# Editing a nanobody against a phage ABA sandwich domain protein

The target was a phage ABA sandwich domain-containing protein from the Sinorhizobium/Ensifer group.

Target sequence: MAVADLIAELETAGEPDRGTDAKIALIFGWQRRVETAEGATKSRKVFWLHPKTGENRLPAFTYSVDAALELVDLVSPKSHGGVSWATDSKGVTCTVKVSEGAYSHAATPALAICVAALKLKKSEGNLEDEANVGL

Starting nanobody (VHH), numbered sequentially along the chain: EVQLVESGGGVVQPGGSLRLSCAASGFTIRHYTLYWYRQAAGIERELIASITVFGDTDYVDSVKGRFTISRDNSENTMYLQMNSLRAEDTGLYYCATFDLDSPSLDEVWGQGTLVTVSS

Predicted starting complex, target first:
């Protein structure tokens, strides 16, 4: 799954999703570790480890504005931005702009912030990947 | 079939260098965060370096400045350049990733390559 595919998934999502939170975390370098507990039940424990701090938590990026802003801070420290919303016959559309980035749209503020963070980070990587394209 | 295969391990003197390779098959590494782990005898496997889809790198403090993770998407291969090797770097080195197309986000591991640092 390319980053562009994840962005499109977020832009069209109608609701938050823990599976999407996991994909975002893995793209940004979180470690997912699964351990099987001893005993007759053989239950599984899933750990989500932050790459720099080691904190065992999968942030609720698509559910929480605070968690989505943690993602923005990781990508672009000392940024500024705004969230706005509009309602029409099909429901609510949220719009986010982070610093001088492009406008991003999704069904909720948290989803739209996630889109903005991914777009900002993808544009940084594109400069390296596009070195010999010239077109 | 999705596979990772490590190579480049061997015996080296303290202060020496080695370059490990992790060749992927059955998928393209371009869209995946990649990891290096090591396991010394009697110790749990530990994450030592990672490189994201964006090229951002992270290292455990004990290898910072000595080890360099890199990726070559055109060769579908990740590397670990290990310089200034120490006896405590001895262990089995694994590369890993996560299958983002799998519903369970399955781990993909190599078989490991042995690095021995001895005088």
């Amino acid at each position: 799954m390319a980053v562009a595919d994840l962005i499109a998934e977020l832009e069209t999502a109608g609701e938050p999703d823990r599976g999407t939170d996991a994909k975002i975390a893995l793209i940004f370098g979180w470690q997912r570790r699964v351990e099987t507990a001893e005993g007759a039940t053989k239950s599984r424990k899933v750990f989500w480890l932050h790459p720099k701090t080691g904190e065992n938590r999968l942030p609720a990026f698509t559910y929480s504005v605070d968690a989505a802003l943690e993602l923005v801070d990781l990508v672009s420290p000392k940024s500024h931005g705004g969230v706005s919303w509009a309602t029409d016959s099909k429901g609510v559309t949220c719009t986010v702009k982070v610093s001088e980035g492009a406008y991003s749209h999704a069904a909720t503020p948290a989803l739209a912030i996630c889109v903005a963070a991914l777009k900002l980070k993808k544009s940084e990587g594109n400069l390296e990947d596009e070195a010999n394209v010239g077109l | 079939e999705v596979q990772l295969v490590e190579s480049g391990g061997g015996v080296v003197q303290p202060g020496g260098s080695l370059r490990l390779s992790c060749a992927a098959s059955g998928f393209t590494i371009r869209h995946y965060t990649l990891y290096w782990y090591r396991q010394a005898a009697g110790i749990e496997r530990e994450l030592i370096a990672s490189i994201t889809v964006f090229g951002d790198t992270d290292y455990v403090d004990s290898v910072k400045g000595r080890f360099t993770i890199s990726r070559d998407n055109s060769e579908n291969t990740m590397y670990l350049q290990m310089n200034s090797l120490r006896a405590e770097d001895t262990g089995l080195y694994y590369c890993a990733t996560f299958d983002l197309d799998s519903p369970s986000l399955d781990e993909v591991w190599g078989q490991g390559t042995l690095v021995t640092v001895s005088s």

Every structure and binding verdict here came from computation, not measurement.

## 1. H31D and V53I

The H31D/V53I form of the binder was predicted to grip the target far less tightly. In the starting design, His31 in CDR1 rested against the target's Met1 and Ala2, while Val53 in CDR2 only grazed the target's Val3 and Ile27. The variant could not be placed reliably, and with two edits at once, neither could be singled out. The starting sequence remained the working design.

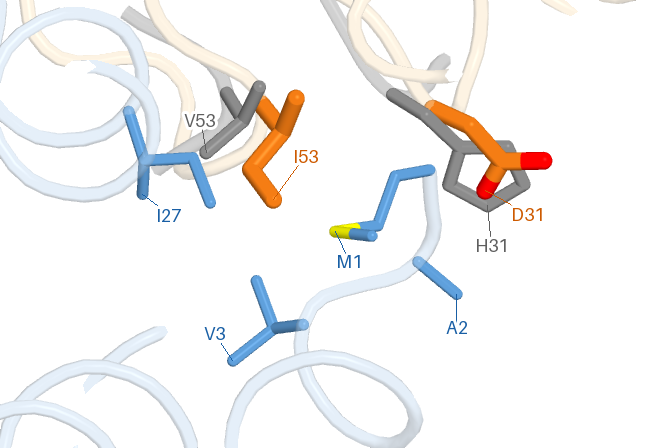
H31D and V53I beside target Met1, Ala2, Val3 and Ile27, with old side chains in gray, new ones in orange and target residues in blue. Here and below, any dashes link polar atoms that lie close in one sampled model; the description keeps to bonds found in a majority of the models.

## 2. D58W

The D58W variant was expected to bind far less tightly than the working design, and was dropped. The binder's Asp58, in CDR2, had lain against the target's Pro51 and Lys52, forming a salt bridge with the lysine. No trustworthy complex emerged with tryptophan. A bulky indole plausibly made a poor substitute for a small polar group beside that lysine.

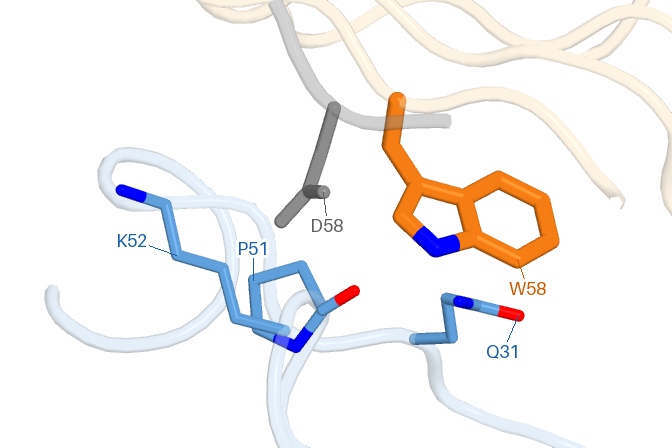
D58W with target Gln31, Pro51 and Lys52.

## 3. E107F

The E107F variant's modelled grip on the target was far looser than before, so the edit was discarded. Glu107 in the binder's CDR3 had only brushed the target's Arg32 and Val34, yet the variant had no dependable binding position. Such light contact did not explain so large a loss, although an acid near an arginine can contribute attraction without packing closely.

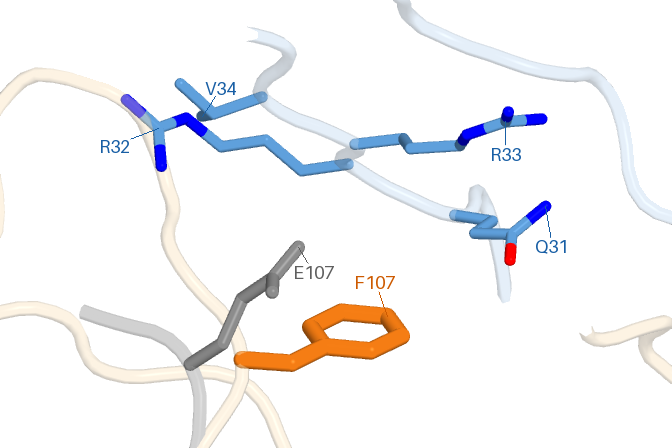
E107F laid onto the earlier design's pose, near target Gln31, Arg32, Arg33 and Val34.

## 4. D58N and E107D

Following D58N and E107D, the complex was predicted to be far less stable. The first edit neutralized the binder's side chain facing target Lys52, and the second shortened the acid near target Arg32. The resulting pose was too uncertain to read contacts from, and the pair left open which edit mattered. The working design stayed unchanged.

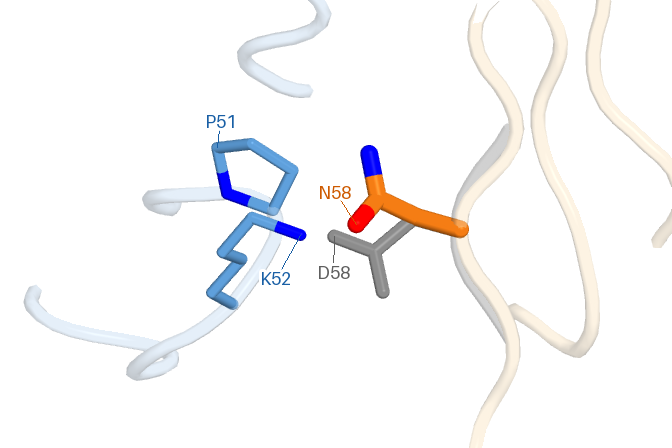
D58N superimposed on the earlier design's pose, with target Pro51 and Lys52.

## 5. L105F

For L105F, the computed call was better binding. Leu105 in the binder's CDR3 had contacted the target's Leu26, Arg32 and Trp48, with a backbone hydrogen bond to Arg32. Phe105 kept the Leu26 and Arg32 packing and reached the target's helical Gly19, Ala22 and Lys23, though it lacked the Trp48 contact and the hydrogen bond in this model. The binder's Tyr35 also gained packing against target Gln31.

The broad ring probably covered the helix surface more fully than leucine, helped by the room that glycine and alanine leave. L105F entered the working design.

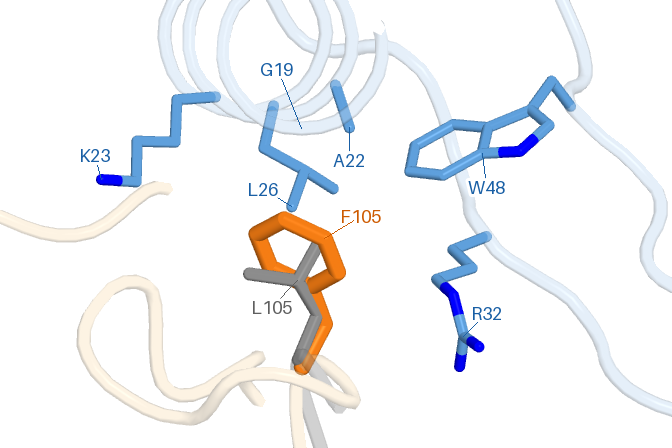
L105F among target Gly19, Ala22, Lys23, Leu26, Arg32 and Trp48.

## 6. F54L

Against the working design, F54L lost heavily on predicted binding. The binder's Phe54, in CDR2, had nestled among the target's Val3, Ile27, Phe28 and Lys121, a largely hydrophobic patch. With leucine, the binder found no convincing placement. Hydrophobicity alone was apparently insufficient, and the ring's size and flat shape may have mattered too. Phe54 stayed.

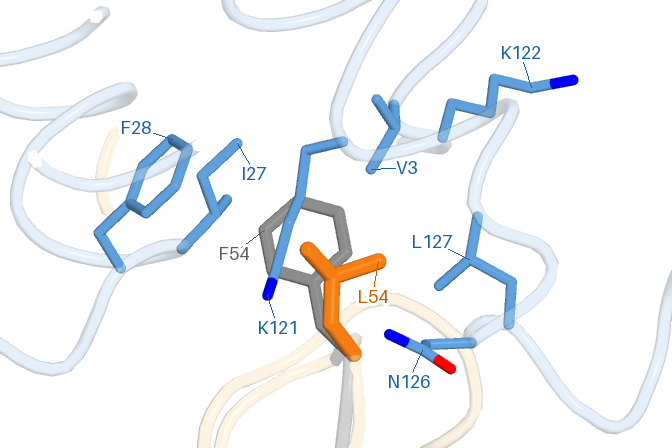
F54L laid onto the earlier design's pose, with target residues including Val3, Ile27, Phe28, Lys121 and Leu127.

## 7. H31D and E107D

The H31D/E107D form of the binder was predicted to hold the target far less tightly, and was set aside. It replaced the histidine ring against target Met1 and Ala2 with a short acid, and shortened the side chain near target Arg32 and Val34. No reliable arrangement resulted, so the loss could not be traced to either site.

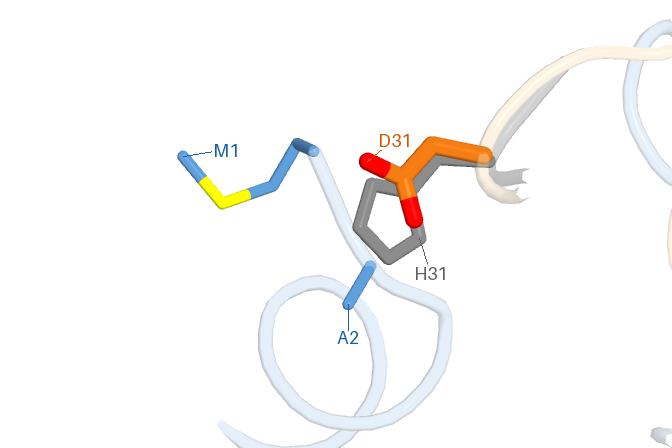
H31D overlaid on the earlier design's pose, beside target Met1 and Ala2.

## 8. H31D and Y35F

The H31D/Y35F variant was expected to bind less tightly than the working design. The binder's Asp31 still met target Ala2 but lost Met1. Its Tyr35, in CDR1, had hydrogen-bonded to the backbone of target Trp30 and leaned on Gln31, whereas Phe35 only skimmed target Gly29 and Trp30. Both sites lost contact, so either could have contributed, and neither edit was kept.

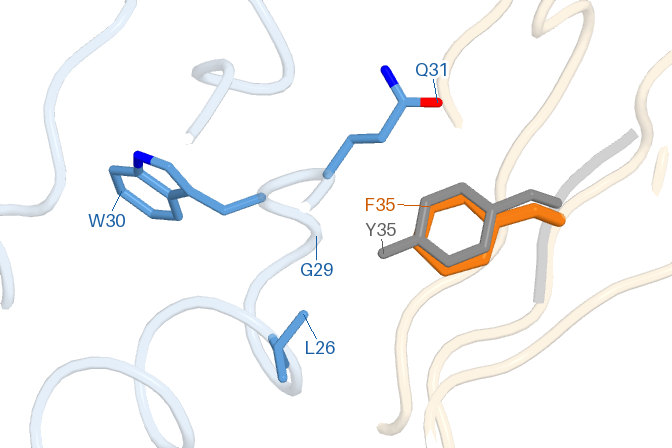
Y35F with target Leu26, Gly29, Trp30 and Gln31.

## 9. Y35F and D58N

The Y35F/D58N variant's computed grip was far looser than before. The edits removed the hydroxyl that bonded to the target's Trp30 backbone and the charge that paired with its Lys52. The binder's position became uncertain, leaving no way to divide the loss between them. The pair was rejected.

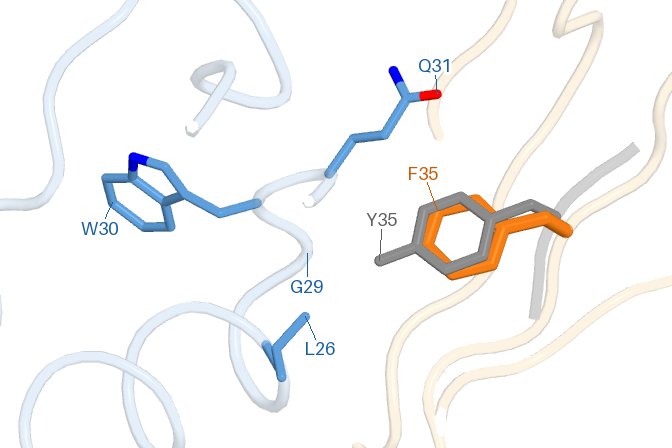
Y35F near target Leu26, Gly29, Trp30 and Gln31.

## 10. T33P

Following T33P, the modelled complex was far less stable. Thr33 in the binder's CDR1 had hydrogen-bonded to the backbone of Leu26 in a target helix. Proline has neither a hydroxyl nor a backbone NH, and it restricts the chain's shape. Either lost bonding or a distorted CDR1 could explain why no credible pose appeared. Thr33 was retained.

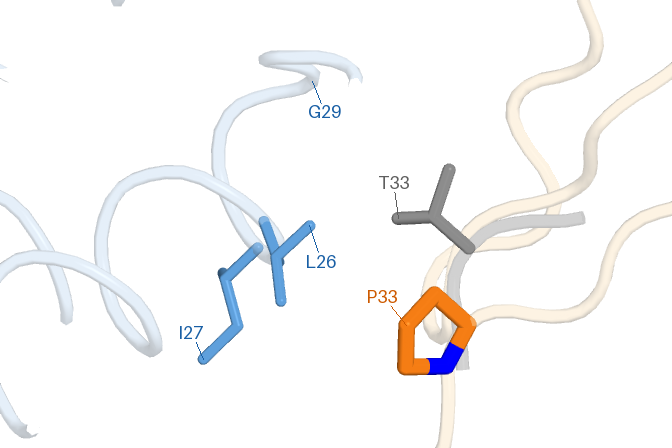
T33P beside target Leu26, Ile27 and Gly29.

## 11. E107D

For E107D alone, the predicted call was far worse binding, and the edit was dropped. Aspartate preserved the charge of the binder's Glu107, yet the complex could not be modelled with confidence. This edit might therefore have been enough to sink variants 4 and 7. With phenylalanine also failing, glutamate's particular reach and charge seemed important, though its faint contacts with target Arg32 and Val34 did not show why.

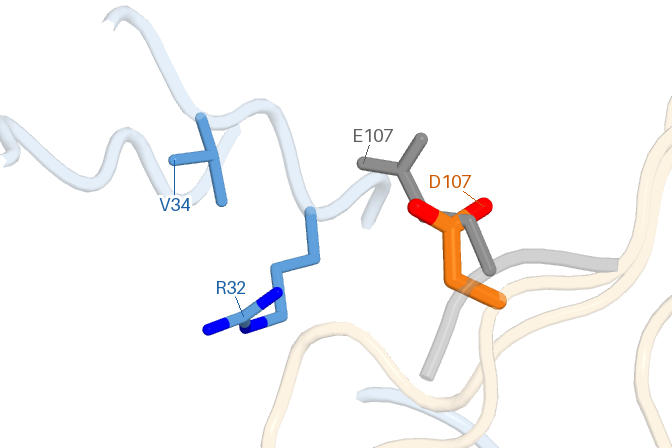
E107D laid onto the earlier design's pose, with target Arg32 and Val34.

## 12. Y35F

Against the working design, Y35F alone lost on predicted binding and was not kept. The binder gave up its hydrogen bond to the target's Trp30 backbone, and the ring made only glancing contact with target Gly29, Trp30 and Gln31. Since the two side chains differ by just a hydroxyl, that group probably held the ring in place. The loss resembled that of variant 8, leaving the cost of H31D itself unclear.

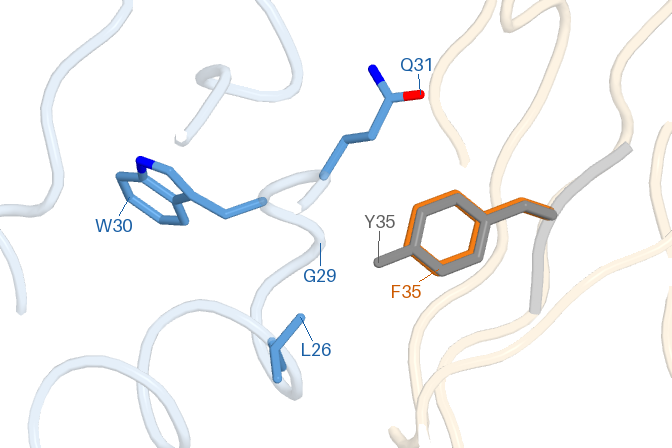
Y35F alongside target Leu26, Gly29, Trp30 and Gln31.

## 13. V53I and F98V

The V53I/F98V form of the binder was predicted to grip the target more tightly. The binder's Val53 had hardly reached target Val3, Ile27 and Leu127, while the longer Ile53 settled against Val3 and Ile27. In CDR3, Val98 kept Phe98's contact with target Leu26 but gave up Arg32.

Isoleucine may have filled out the hydrophobic patch, or the smaller valine may have eased crowding near the binder's Phe105. Neither edit was tested alone, so the credit belonged to the pair. Both joined L105F in the working design.

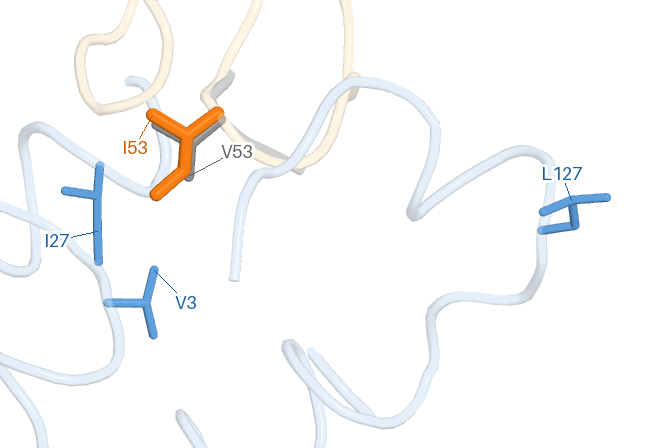
V53I with target Val3, Ile27 and Leu127.

## 14. H31A

The H31A variant was expected to bind far less tightly than the working design. The binder's Ala31 still touched target Met1 but no longer packed against Ala2. A methyl group presumably covered the start of the target chain less well than an imidazole ring, though the visible change was modest for such a large drop. His31 stayed.

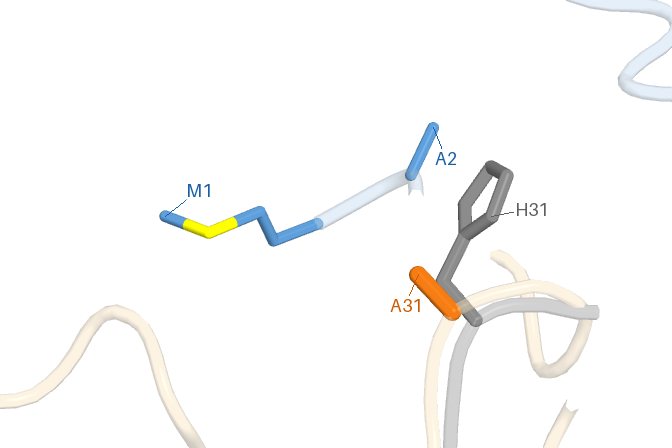
H31A beside target Met1 and Ala2.

## 15. D58G and L100D

The D58G/L100D variant's predicted grip was far looser than before, and it was discarded. Glycine removed the binder's side chain facing target Pro51 and Lys52. In CDR3, aspartate put a charge where Leu100 had lightly touched target Lys23, Leu26 and Ile27. Lost contact and a charge beside nonpolar residues were both plausible costs, but no dependable pose was available to check either.

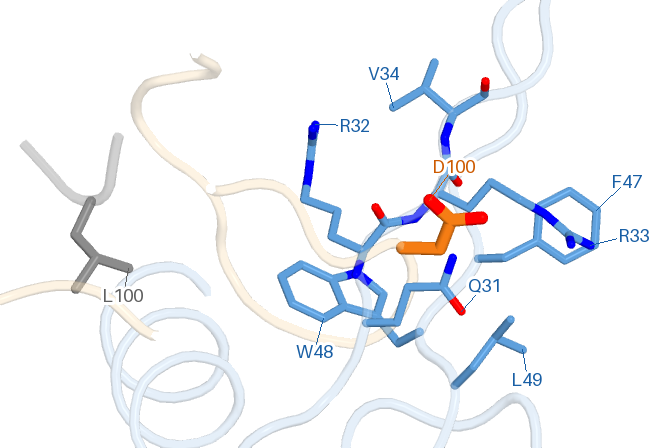
L100D laid onto the earlier design's pose, with target residues including Gln31, Arg32, Val34 and Trp48.

## 16. L100W

Following L100W, the complex was computed to be far less stable. The binder's Trp100 pressed against target Lys23 and Ile27, which leucine had only grazed, and its Glu107 gained a salt bridge to target Arg32. However, the binder's Ser104 and Phe105 lost their backbone hydrogen bonds to Arg32, and its Glu44 came close to the like-charged target Glu35. The large ring probably displaced CDR3, costing more than the new contacts returned. Leu100 was retained.

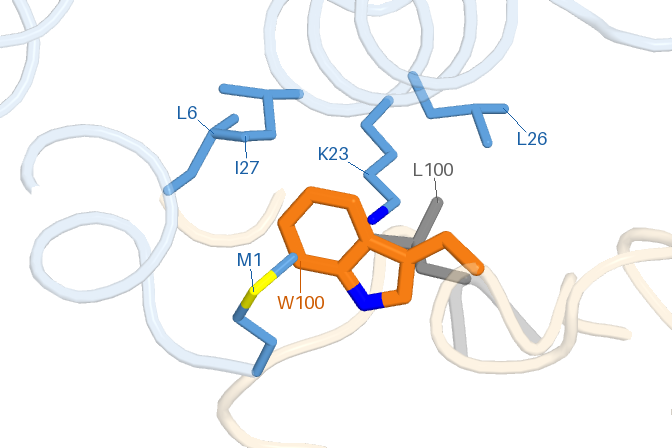
L100W among target Met1, Leu6, Lys23, Leu26 and Ile27.

## 17. D58N

For D58N alone, the computed call was better binding, and the edit was kept. The binder's Asn58 stayed against target Pro51 and exchanged the salt bridge and packing with Lys52 for a hydrogen bond. Its Phe54 also gained contact with target Leu127.

A small polar side chain apparently sufficed here without a charge. D58N had also appeared in variants 4 and 9, but on earlier working designs and alongside edits that lost on their own.

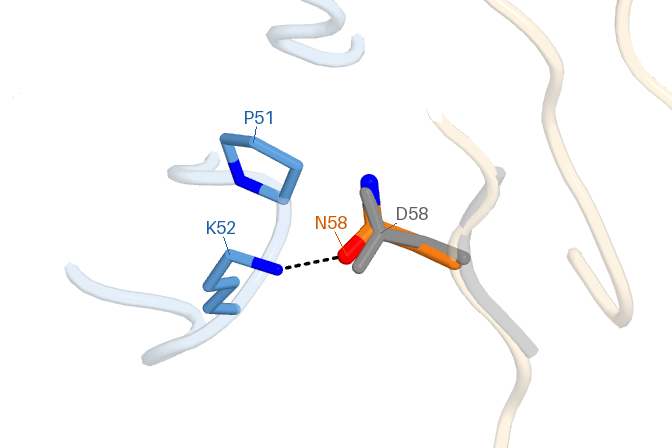
D58N with target Pro51 and Lys52.

## The best design and what the target wants

The best design carried V53I, D58N, F98V and L105F. It was predicted to bind far better than the start, with a confidently modelled interface.

Final sequence: EVQLVESGGGVVQPGGSLRLSCAASGFTIRHYTLYWYRQAAGIERELIASITIFGDTNYVDSVKGRFTISRDNSENTMYLQMNSLRAEDTGLYYCATVDLDSPSFDEVWGQGTLVTVSS

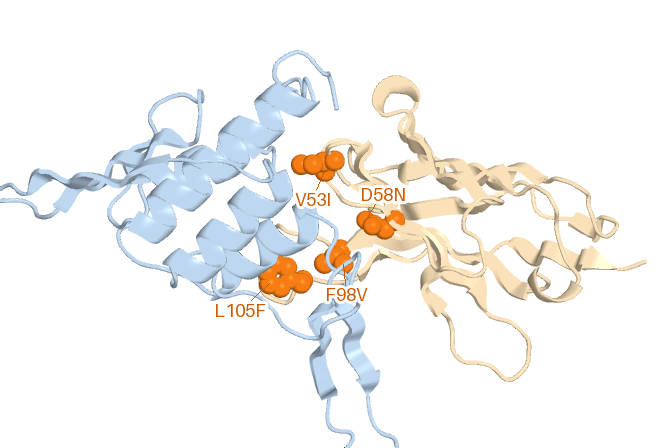
The whole final complex, with the target in pale blue, the binder in pale orange and side chains that differ from the start as orange spheres.

The predictions favored well-fitted hydrophobic side chains on two target surfaces. Against the target's Val3, Ile27 and Phe28, the binder did best with aromatic Phe54, accompanied by Ile53. Around the target's Ala22, Leu26 and Arg32, it did best with aromatic Phe105, accompanied by Val98 and Leu100. Ile53 and Val98 were supported only as a pair.

Among the binder's polar residues, the predictions favored the hydroxyl-bearing Thr33 and Tyr35 against the target backbone, a small hydrogen-bonding Asn58 by target Lys52, and glutamate at 107. They also favored His31, which in the final model covered target Met1 and Ala2 and hydrogen-bonded to Glu130. The binder's Tyr37, Asp56 and Asp101 bonded to target Gln31, Lys121 and Met1 respectively, but were never varied.

The changes to avoid in the binder, going by these predictions, were tryptophan at 58 or 100, proline at 33, alanine at 31 and phenylalanine at 107, along with the seemingly mild Y35F, F54L and E107D. Added bulk looked worthwhile where it filled available space, and costly where it appeared to pull the CDR3 backbone away from the target's Arg32.